Side-chain changes in an antibody Fv against an AMP-binding enzyme C-terminal domain

The target is an AMP-binding enzyme C-terminal domain-containing protein from a marine sediment metagenome. The site is mostly loops, with a few strand residues and a little helix.

Target sequence: MDEDGYITIVDRTKDMIIVSGYKVFSVEVDDKLNKHPAIELCSTVGLPDPDRPGSEIVKLYVLLKKGFEASEETKTDILKFAQENLAKYKVPKIIEILEELPLTSIGKVDKKLLRNK

Starting Fv: VH: EVQLQESGPSLVKPSQTLSLTCSVTGDAVSAYLWSWIRKFPGNKLEYMGYINPKGKLYYHPSLKSRISITRDTSKNQYYLQLNSVTTEDTATYYCARGNLDYWGQGTSVTVSS VL: DIVLTQSPATLSVTPGDSVSLSCRASQSIRIHLHWYQQKSHESPRLLIKYIVILESGIPSRFSGSGSGTDFTLSINSVETEDFGMYFCQQDKTDPDTFGGGTKLEIK

Backbone model:
């Protein structure tokens, strides 16, 4: 292994969500939606789609910045932002606002705990 | 890059109103929550209050009768008024973005005869 | 109001030392604990949010730990630029409150 061929092993957290045969990478969705003014932290997971075996639905968990209310109006505003910034199949179908997100000791959102909710 | 700058008088007489301006660049004042914080002599920090994107206000209970926070979205500024000041209001005043990740440089205000 | 108690009040160290600063909350604030540095004649600078998350541009020698009511800021191998005041802050319950600070000074 030399400097020209250095390969960084990406851990198994390529959290890929399959939406009707299309691949959605949760990191891409998270990175784009974190730009919303009300979002402090967010995390995207896939949930099994009960109506389409083998497909998933996109769910977004959100920790809001201080002073923003956990309301349906806020969820609607976040959804609108997502529709403006993501391809339609990547847009979260479910947005859940939490008072805190589970974090690892190195400060990453623990998506495993979120998927098991 | 978000930047905040406080401006206003450095000396105010007791019983007068302290009025400060925070000028914001890099973000729209209408899009975020904005705070005022002060630091007393002796390094005690006090969170004074905020204005959120919908114009909703929060004021520290000990200041509620004397404090006013307002904004002017066309000038991209927000303001602090503190009525009926006493020497106990002598402090360095800071404006900050709501998650306190961006702060102004601070402005020193002395309340004295 | 939630009281944050920081200790020690002053910590005198030599560059290269590793140090820990304590912040204790009067009741659980869960993950809503943040750390700030303030050098002379400067504004506070956010170092760590939510106990453990390093803010962009903050050196990796800074780290945070703790939960609930007991929190620690650690600096591994203090550098000369690290001397100054350190404050913890909570924003779980209004009003936001700050600790009384720890002064990190050169021995």
């Amino acid at each position: 292994m030399d400097e020209d061929g250095y390969i960084t092993i990406v851990d198994r957290t390529k959290d890929m969500i399959i939406v009707s045969g299309y691949k959605v990478f949760s990191v891409e969705v998270d990175d784009k939606l974190n730009k919303h003014p009300a979002i402090e932290l967010c995390s995207t997971v896939g949930l099994p789609d009960p109506d389409r075996p083998g497909s998933e639905i996109v769910k977004l968990y959100v920790l809001l910045k201080k002073g923003f209310e956990a309301s349906e109006e806020t969820k609607t505003d976040i959804l609108k932002f997502a529709q403006e910034n993501l391809a339609k199949y990547k847009v979260p179908k479910i947005i859940e606002i939490l008072e805190e997100l589970p974090l690892t000791s190195i400060g990453k959102v623990d998506k495993k705990l979120l998927r098991n909710k | 890059e978000v930047q905040l700058q406080e401006s206003g008088p450095s000396l105010v007489k007791p019983s007068q109103t302290l009025s400060l301006t925070c000028s914001v660049t890099g973000d729209a004042v209408s899009a975020y929550l904005w705070s005022w914080i002060r630091k007393f002599p002796g390094n005690k920090l006090e969170y004074m209050g905020y204005i959120n994107p919908k114009g909703k206000l929060y004021y520290h209970p000990s200041l509620k009768s004397r404090i006013s926070i307002t904004r002017d979205t066309s000038k991209n500024q927000y303001y602090l008024q503190l009525n009926s000041v006493t020497t106990e209001d002598t402090a360095t005043y800071y404006c900050a973005r709501g998650n306190l990740d961006y702060w102004g440089q601070g402005t020193s205000v002395t309340v004295s005869s | 109001d939630i009281v944050l108690t920081q200790s020690p009040a002053t910590l005198s160290v030599t560059p290269g030392d590793s140090v820990s600063l304590s912040c204790r909350a009067s009741q659980s604030i869960r993950i809503h604990l943040h750390w700030y540095q303030q050098k002379s004649h400067e504004s506070p600078r956010l170092l760590i949010k939510y106990i453990v998350i390093l803010e962009s541009g903050i050196p990796s020698r800074f780290s945070g730990s703790g939960s609930g009511t007991d929190f620690t800021l650690s600096i591994n191998s203090v550098e000369t630029e690290d001397f100054g005041m350190y404050f913890c802050q909570q924003d779980k319950t209004d009003p936001d409150t700050f600790g009384g600070g720890t002064k990190l000074e050169i021995k």

Numbering runs sequentially along each chain, and antibody residues are labelled heavy or light. The target site includes P37, strand residues E40, L41 and L63, the K65 to E69 loop, helical E73, and loop residues between E99 and G107. All structures and binding effects here are computed, with nothing measured. Each mutant is compared with the parent sequence, meaning the best design so far, and its changes are dropped unless I say otherwise.

The first mutant combines heavy L33W and light D96S. The leucine rests against target G67, and the aspartate forms a salt bridge with target K66. Computed binding goes down sharply. No reliable pose emerges, so crowding by tryptophan and loss of the charge pair are only possibilities.

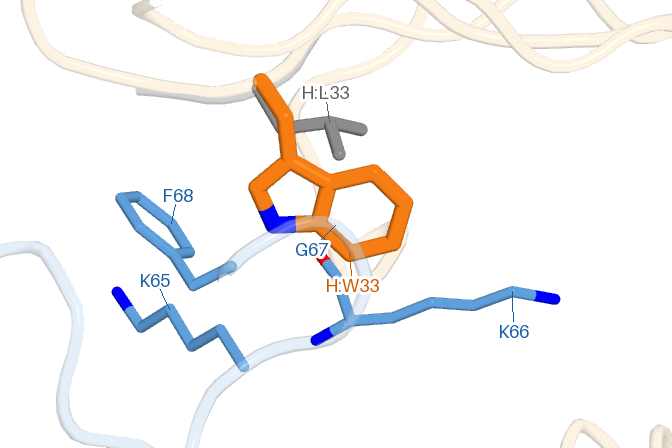
Heavy L33W near target K66 and G67, with the old side chain gray, the new one orange and target residues blue. Only one of the repeated predictions is pictured each time, with dashes for its possible hydrogen bonds; the discussion ignores those that don't recur across predictions.

Next come heavy G98L and light R30K. The glycine grazes target K66, while the arginine lies against target E100 in a salt bridge. Computed binding goes down. The model cannot place this mutant with confidence, though leucine may need room that glycine does not.

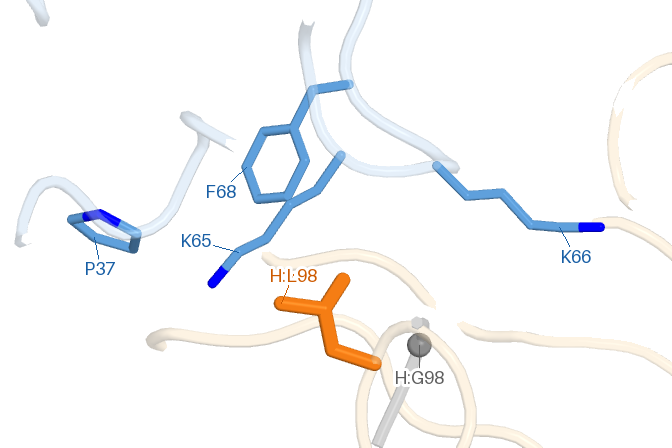
Heavy G98L with target P37, K65, K66 and F68.

Heavy Y50P replaces a tyrosine that leans on target K66. The result is a large drop in computed binding. There is no dependable structure, but proline removes both the aromatic ring and a backbone hydrogen-bond donor, and could distort CDR-H2.

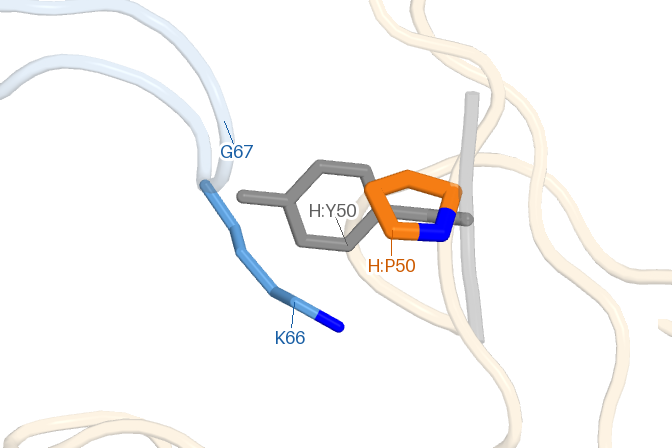
Heavy Y50P beside target K66 and G67.

Light H32R and light Y50F change a histidine that hydrogen-bonds to the target E99 backbone and a tyrosine touching target E40 and L63. Computed binding goes up strongly, and this becomes the parent sequence. The arginine only brushes target L63 and E99, while phenylalanine keeps the tyrosine's contacts and adds target L41. A ring without a hydroxyl may suit these leucines better, although either change could contribute.

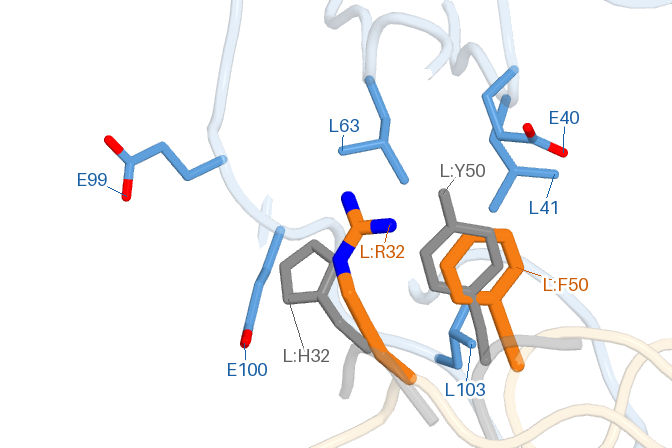
Light Y50F and light H32R with target E40, L41, L63 and E99.

Heavy L33E is paired with light I31M. In this parent sequence the leucine contacts target K66 and G67, and the isoleucine contacts target E100. Computed binding goes up, so both are carried forward. Glutamate retains the contacts and adds a hydrogen bond to the target G67 backbone, while methionine spans target E100 and L103. Heavy Y32, heavy P53 and light D91 also gain contacts along target K65 to G67, suggesting a closer fit around that loop.

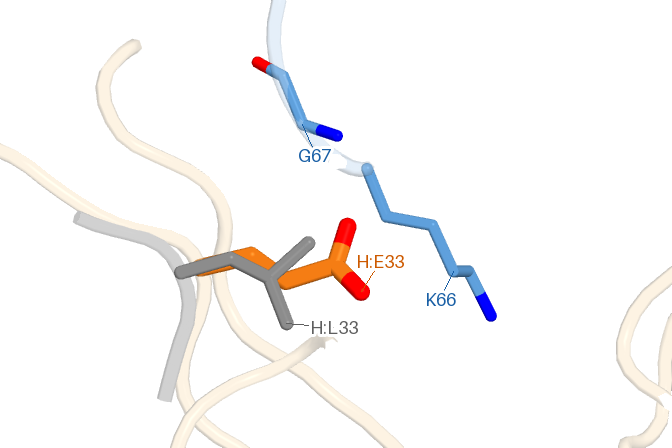
Heavy L33E beside target K66 and G67.

Heavy E33W and heavy K54R replace that hydrogen-bonding glutamate and a lysine currently paired with target E69. Computed binding falls a long way. Tryptophan touches target K66 and F68 and hydrogen-bonds to the backbone of the former, while arginine pairs with target E73. New salt bridges form elsewhere, but heavy P53 and light D91 lose their loop contacts. The bulky ring may shift the loop's fit in a way that extra charge pairs cannot repay.

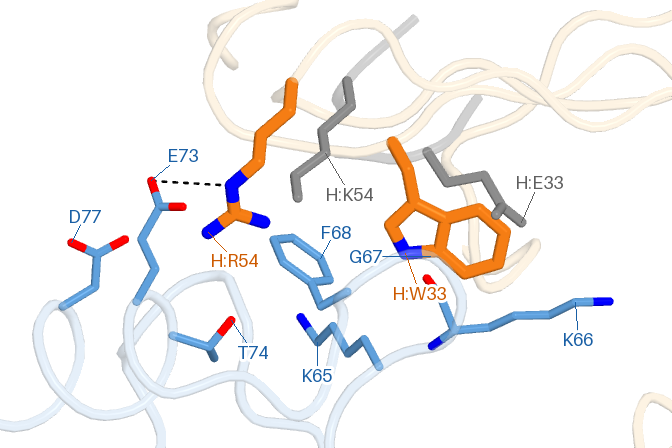
Heavy E33W and heavy K54R with target K66, G67, F68 and E73.

Heavy R97M removes a positive charge close to target K65, and light V52L enlarges a valine lying against target L103 and G107. Together they send computed binding down steeply. With no trustworthy pose, contacts cannot explain the loss.

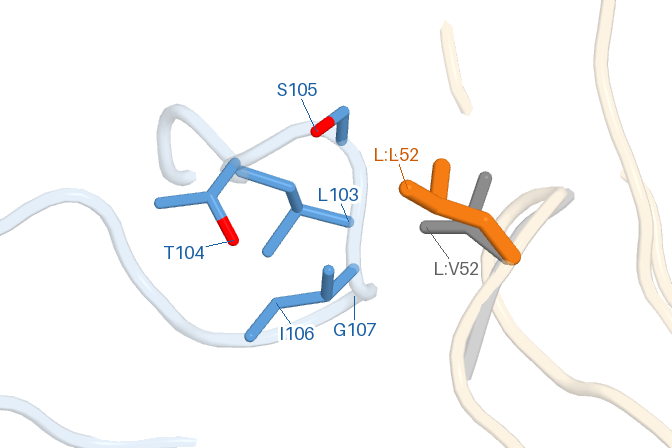
Light V52L beside the target loop from L103 to G107.

Heavy A31H comes with light R30T. The alanine lightly touches target P37 and F68, and the arginine has its salt bridge to target E100. Here computed binding goes down. Histidine only skims target F68, and threonine keeps contact with target E100 through a hydrogen bond, which may be a poor substitute for a charge pair.

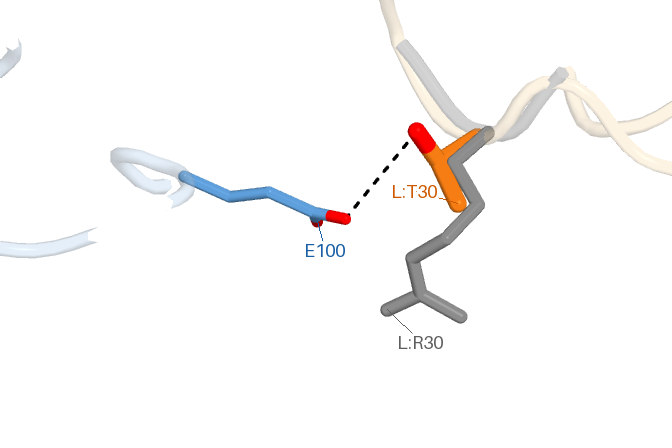
Light R30T beside target E100.

Light I53L changes a residue nestled against target L41, L103 and G107. Computed binding is lower. Leucine touches the same residues, so the contacts give no explanation, though isoleucine's branching may fit better.

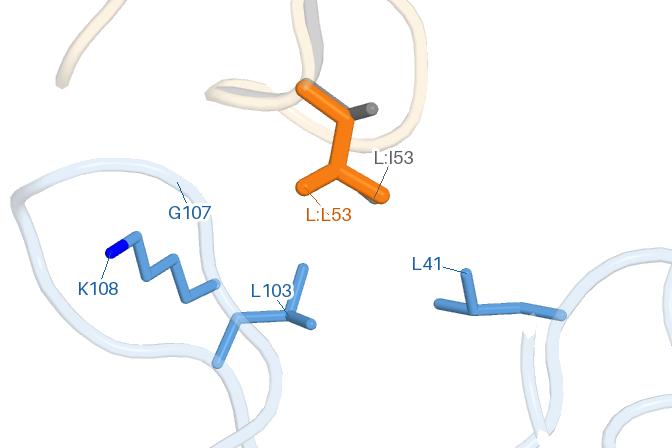
Light I53L with target L41, L103 and G107.

Heavy Y32D replaces a ring resting on target P37 and K65. This takes computed binding down. Aspartate makes only glancing contact with target K65 and F68, suggesting that the ring's broad surface is worth more than a negative charge near the lysine.

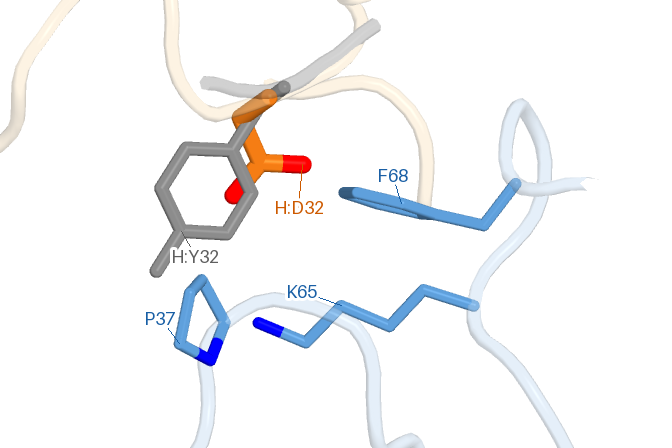
Heavy Y32D with target P37, K65 and F68.

Heavy N99G and light K49L both change partners of target E40, which takes a hydrogen bond from the asparagine and a salt bridge from the lysine. Computed binding drops sharply. The pose is uncertain, but neither replacement has a polar side chain, so the carboxylate may be left unsatisfied.

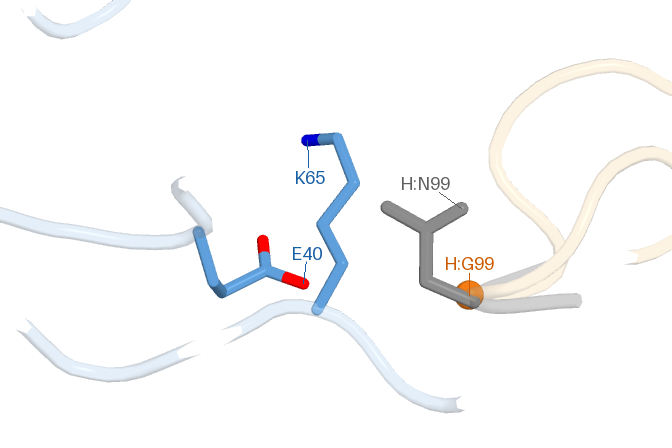
Heavy N99G, laid onto the parent sequence's pose, near target E40 and K65.

Heavy A31I enlarges the alanine that just reaches target P37 and F68. Computed binding goes up, and the change joins the parent sequence. Isoleucine sits properly against target P37, so added nonpolar contact with the proline ring is the likely reason.

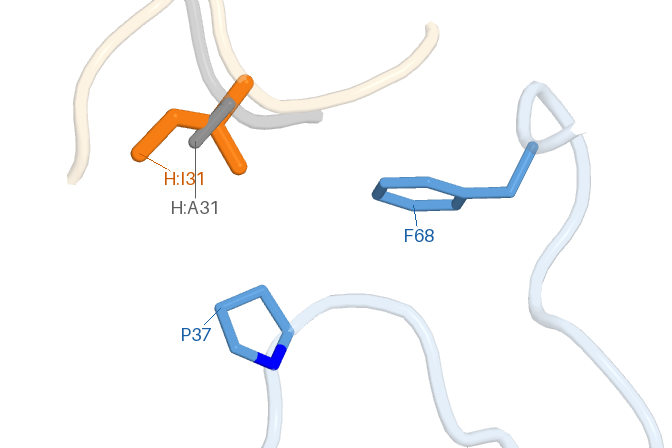
Heavy A31I beside target P37 and F68.

Heavy P53Q and light R32M replace a proline against target G67 and an arginine grazing target L63, K66 and E99. A large fall in computed binding follows. Glutamine touches target G67 and F68 and gains a backbone hydrogen bond, while methionine skims target E99 and E100. Losing proline's rigidity, or the positive charge near those glutamates, may outweigh the new bond.

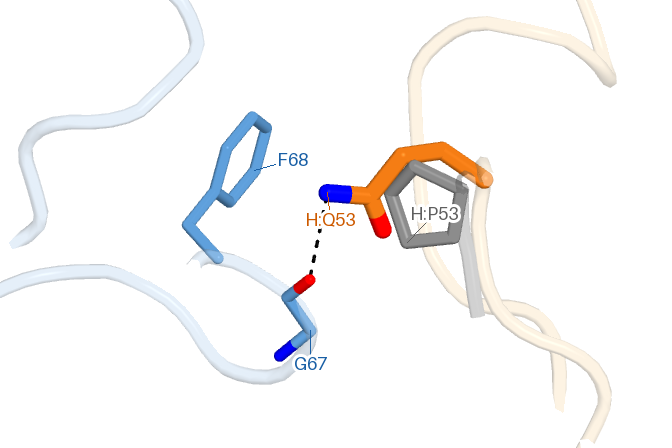
Heavy P53Q beside target G67 and F68.

Heavy K54Y and light R30D change residues that form salt bridges with target E73 and E100, respectively, in the current model. Computed binding goes far down. Tyrosine rests on target F68, and aspartate puts a negative charge beside target E100. Lost attraction plus new repulsion is a plausible cause.

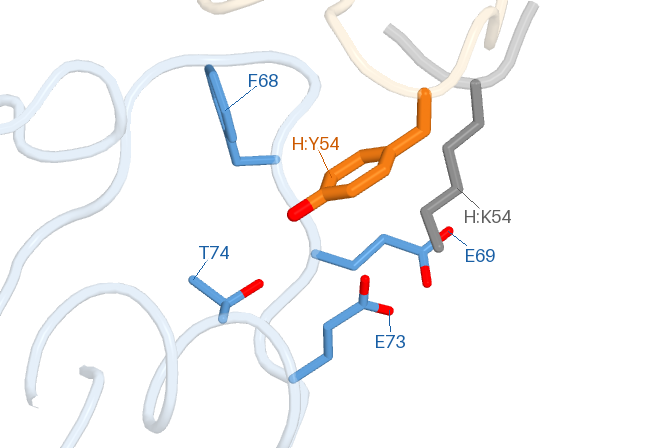
Heavy K54Y with target F68, E69 and E73.

Heavy E33G is combined with light F50Y. The glutamate holds target K66 and G67, and the phenylalanine covers target E40, L41 and L63. Computed binding declines. Glycine scarcely reaches target F68, and heavy Y50 and N52 pick up loop contacts as heavy Y32 and P53 lose some. Tyrosine again misses target L41, which fits a preference for phenylalanine without isolating it.

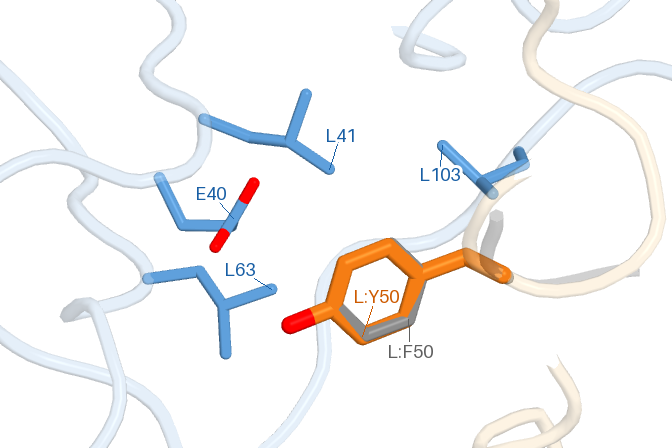
Light F50Y with target E40, L41 and L63.

Heavy R97L changes only the arginine near the like charge of target K65. Computed binding goes down heavily, and no convincing pose is found. Both mutants with a nonpolar residue here fare badly, so the arginine may support CDR-H3 in a way its target contacts do not show.

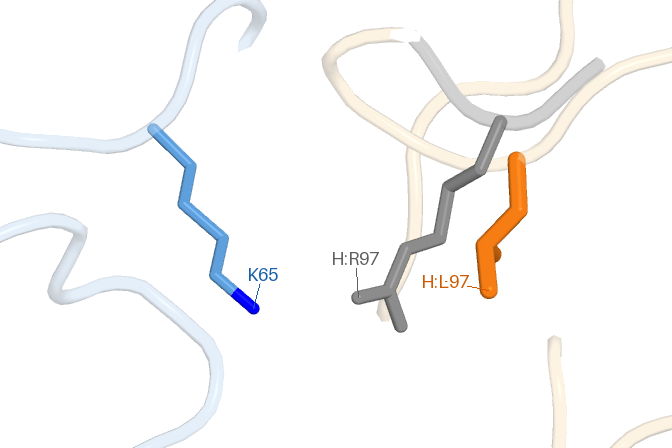
Heavy R97L beside target K65.

Light M31K and light V52G replace the methionine across target E100 and L103 and the valine against target L103 and G107. Computed binding is much lower. Lysine keeps target L103 and hydrogen-bonds to the target L101 backbone, but glycine hardly meets the loop, and light I53 loses target G107. Reduced nonpolar contact probably contributes.

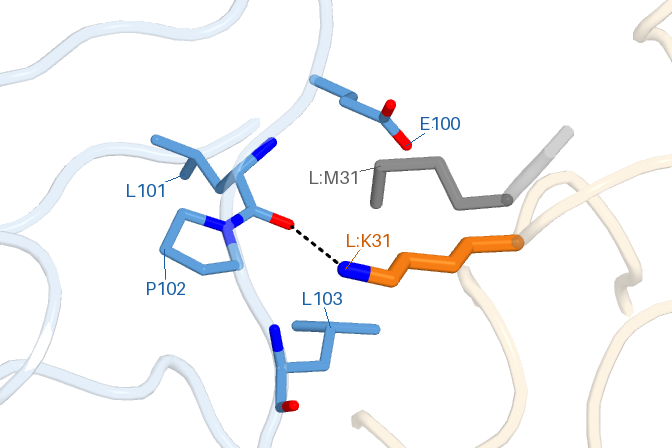
Light M31K with target E100, L101 and L103.

Heavy I31S and light M31I change the isoleucine on target P37 and the methionine on target E100 and L103. Computed binding goes down by a wide margin. Serine only brushes target P37 and F68, and the light-chain isoleucine reaches target E100 but not L103. Each gives up a nonpolar contact, so both may share the cost.

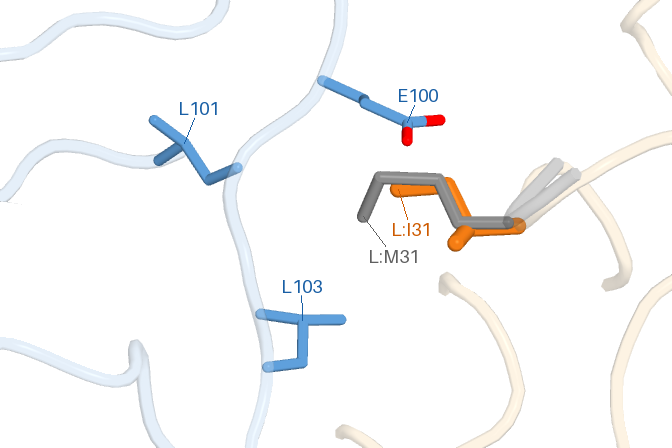
Light M31I with target E100, L101 and L103.

The best design carries heavy A31I and L33E with light I31M, H32R and Y50F. Its computed binding is far above that of the start, and its interface is predicted with confidence.

Final Fv: VH: EVQLQESGPSLVKPSQTLSLTCSVTGDAVSIYEWSWIRKFPGNKLEYMGYINPKGKLYYHPSLKSRISITRDTSKNQYYLQLNSVTTEDTATYYCARGNLDYWGQGTSVTVSS VL: DIVLTQSPATLSVTPGDSVSLSCRASQSIRMRLHWYQQKSHESPRLLIKFIVILESGIPSRFSGSGSGTDFTLSINSVETEDFGMYFCQQDKTDPDTFGGGTKLEIK

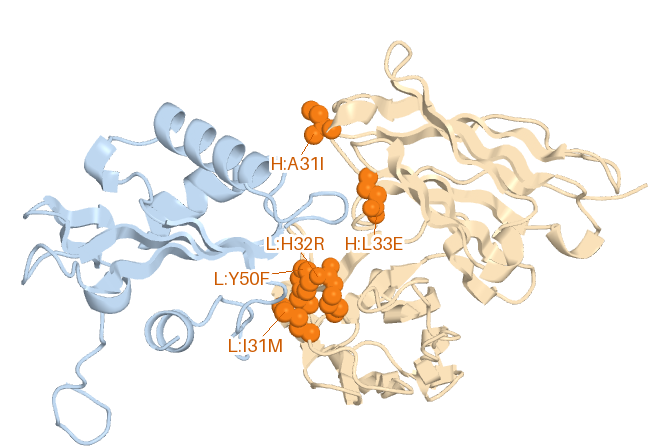
The final complex, with the target pale blue, the binder pale orange and side chains that differ from the start as orange spheres.

The predictions favor nonpolar light-chain side chains over target L41, L63, L103 and G107, supplied by light M31, F50, V52 and I53. Shape matters here, since even leucine at light 53 lowers computed binding. On the heavy chain, they favor aliphatic I31 and aromatic Y32 against target P37, with heavy E33 hydrogen-bonding to the target G67 backbone and heavy P53 alongside.

They also favor partners for the target's glutamates: light K49 and heavy N99 for E40, heavy K54 for E73, and light R30 for E100. Many of these preferences come from paired changes, so they are less certain than those at heavy 31, heavy 32 and light 53. The predictions argue against tryptophan or glycine at heavy 33, proline at heavy 50, an acid at light 30, and shrinking the nonpolar contacts. They also favor keeping heavy R97, despite its like-charged neighbor on the target.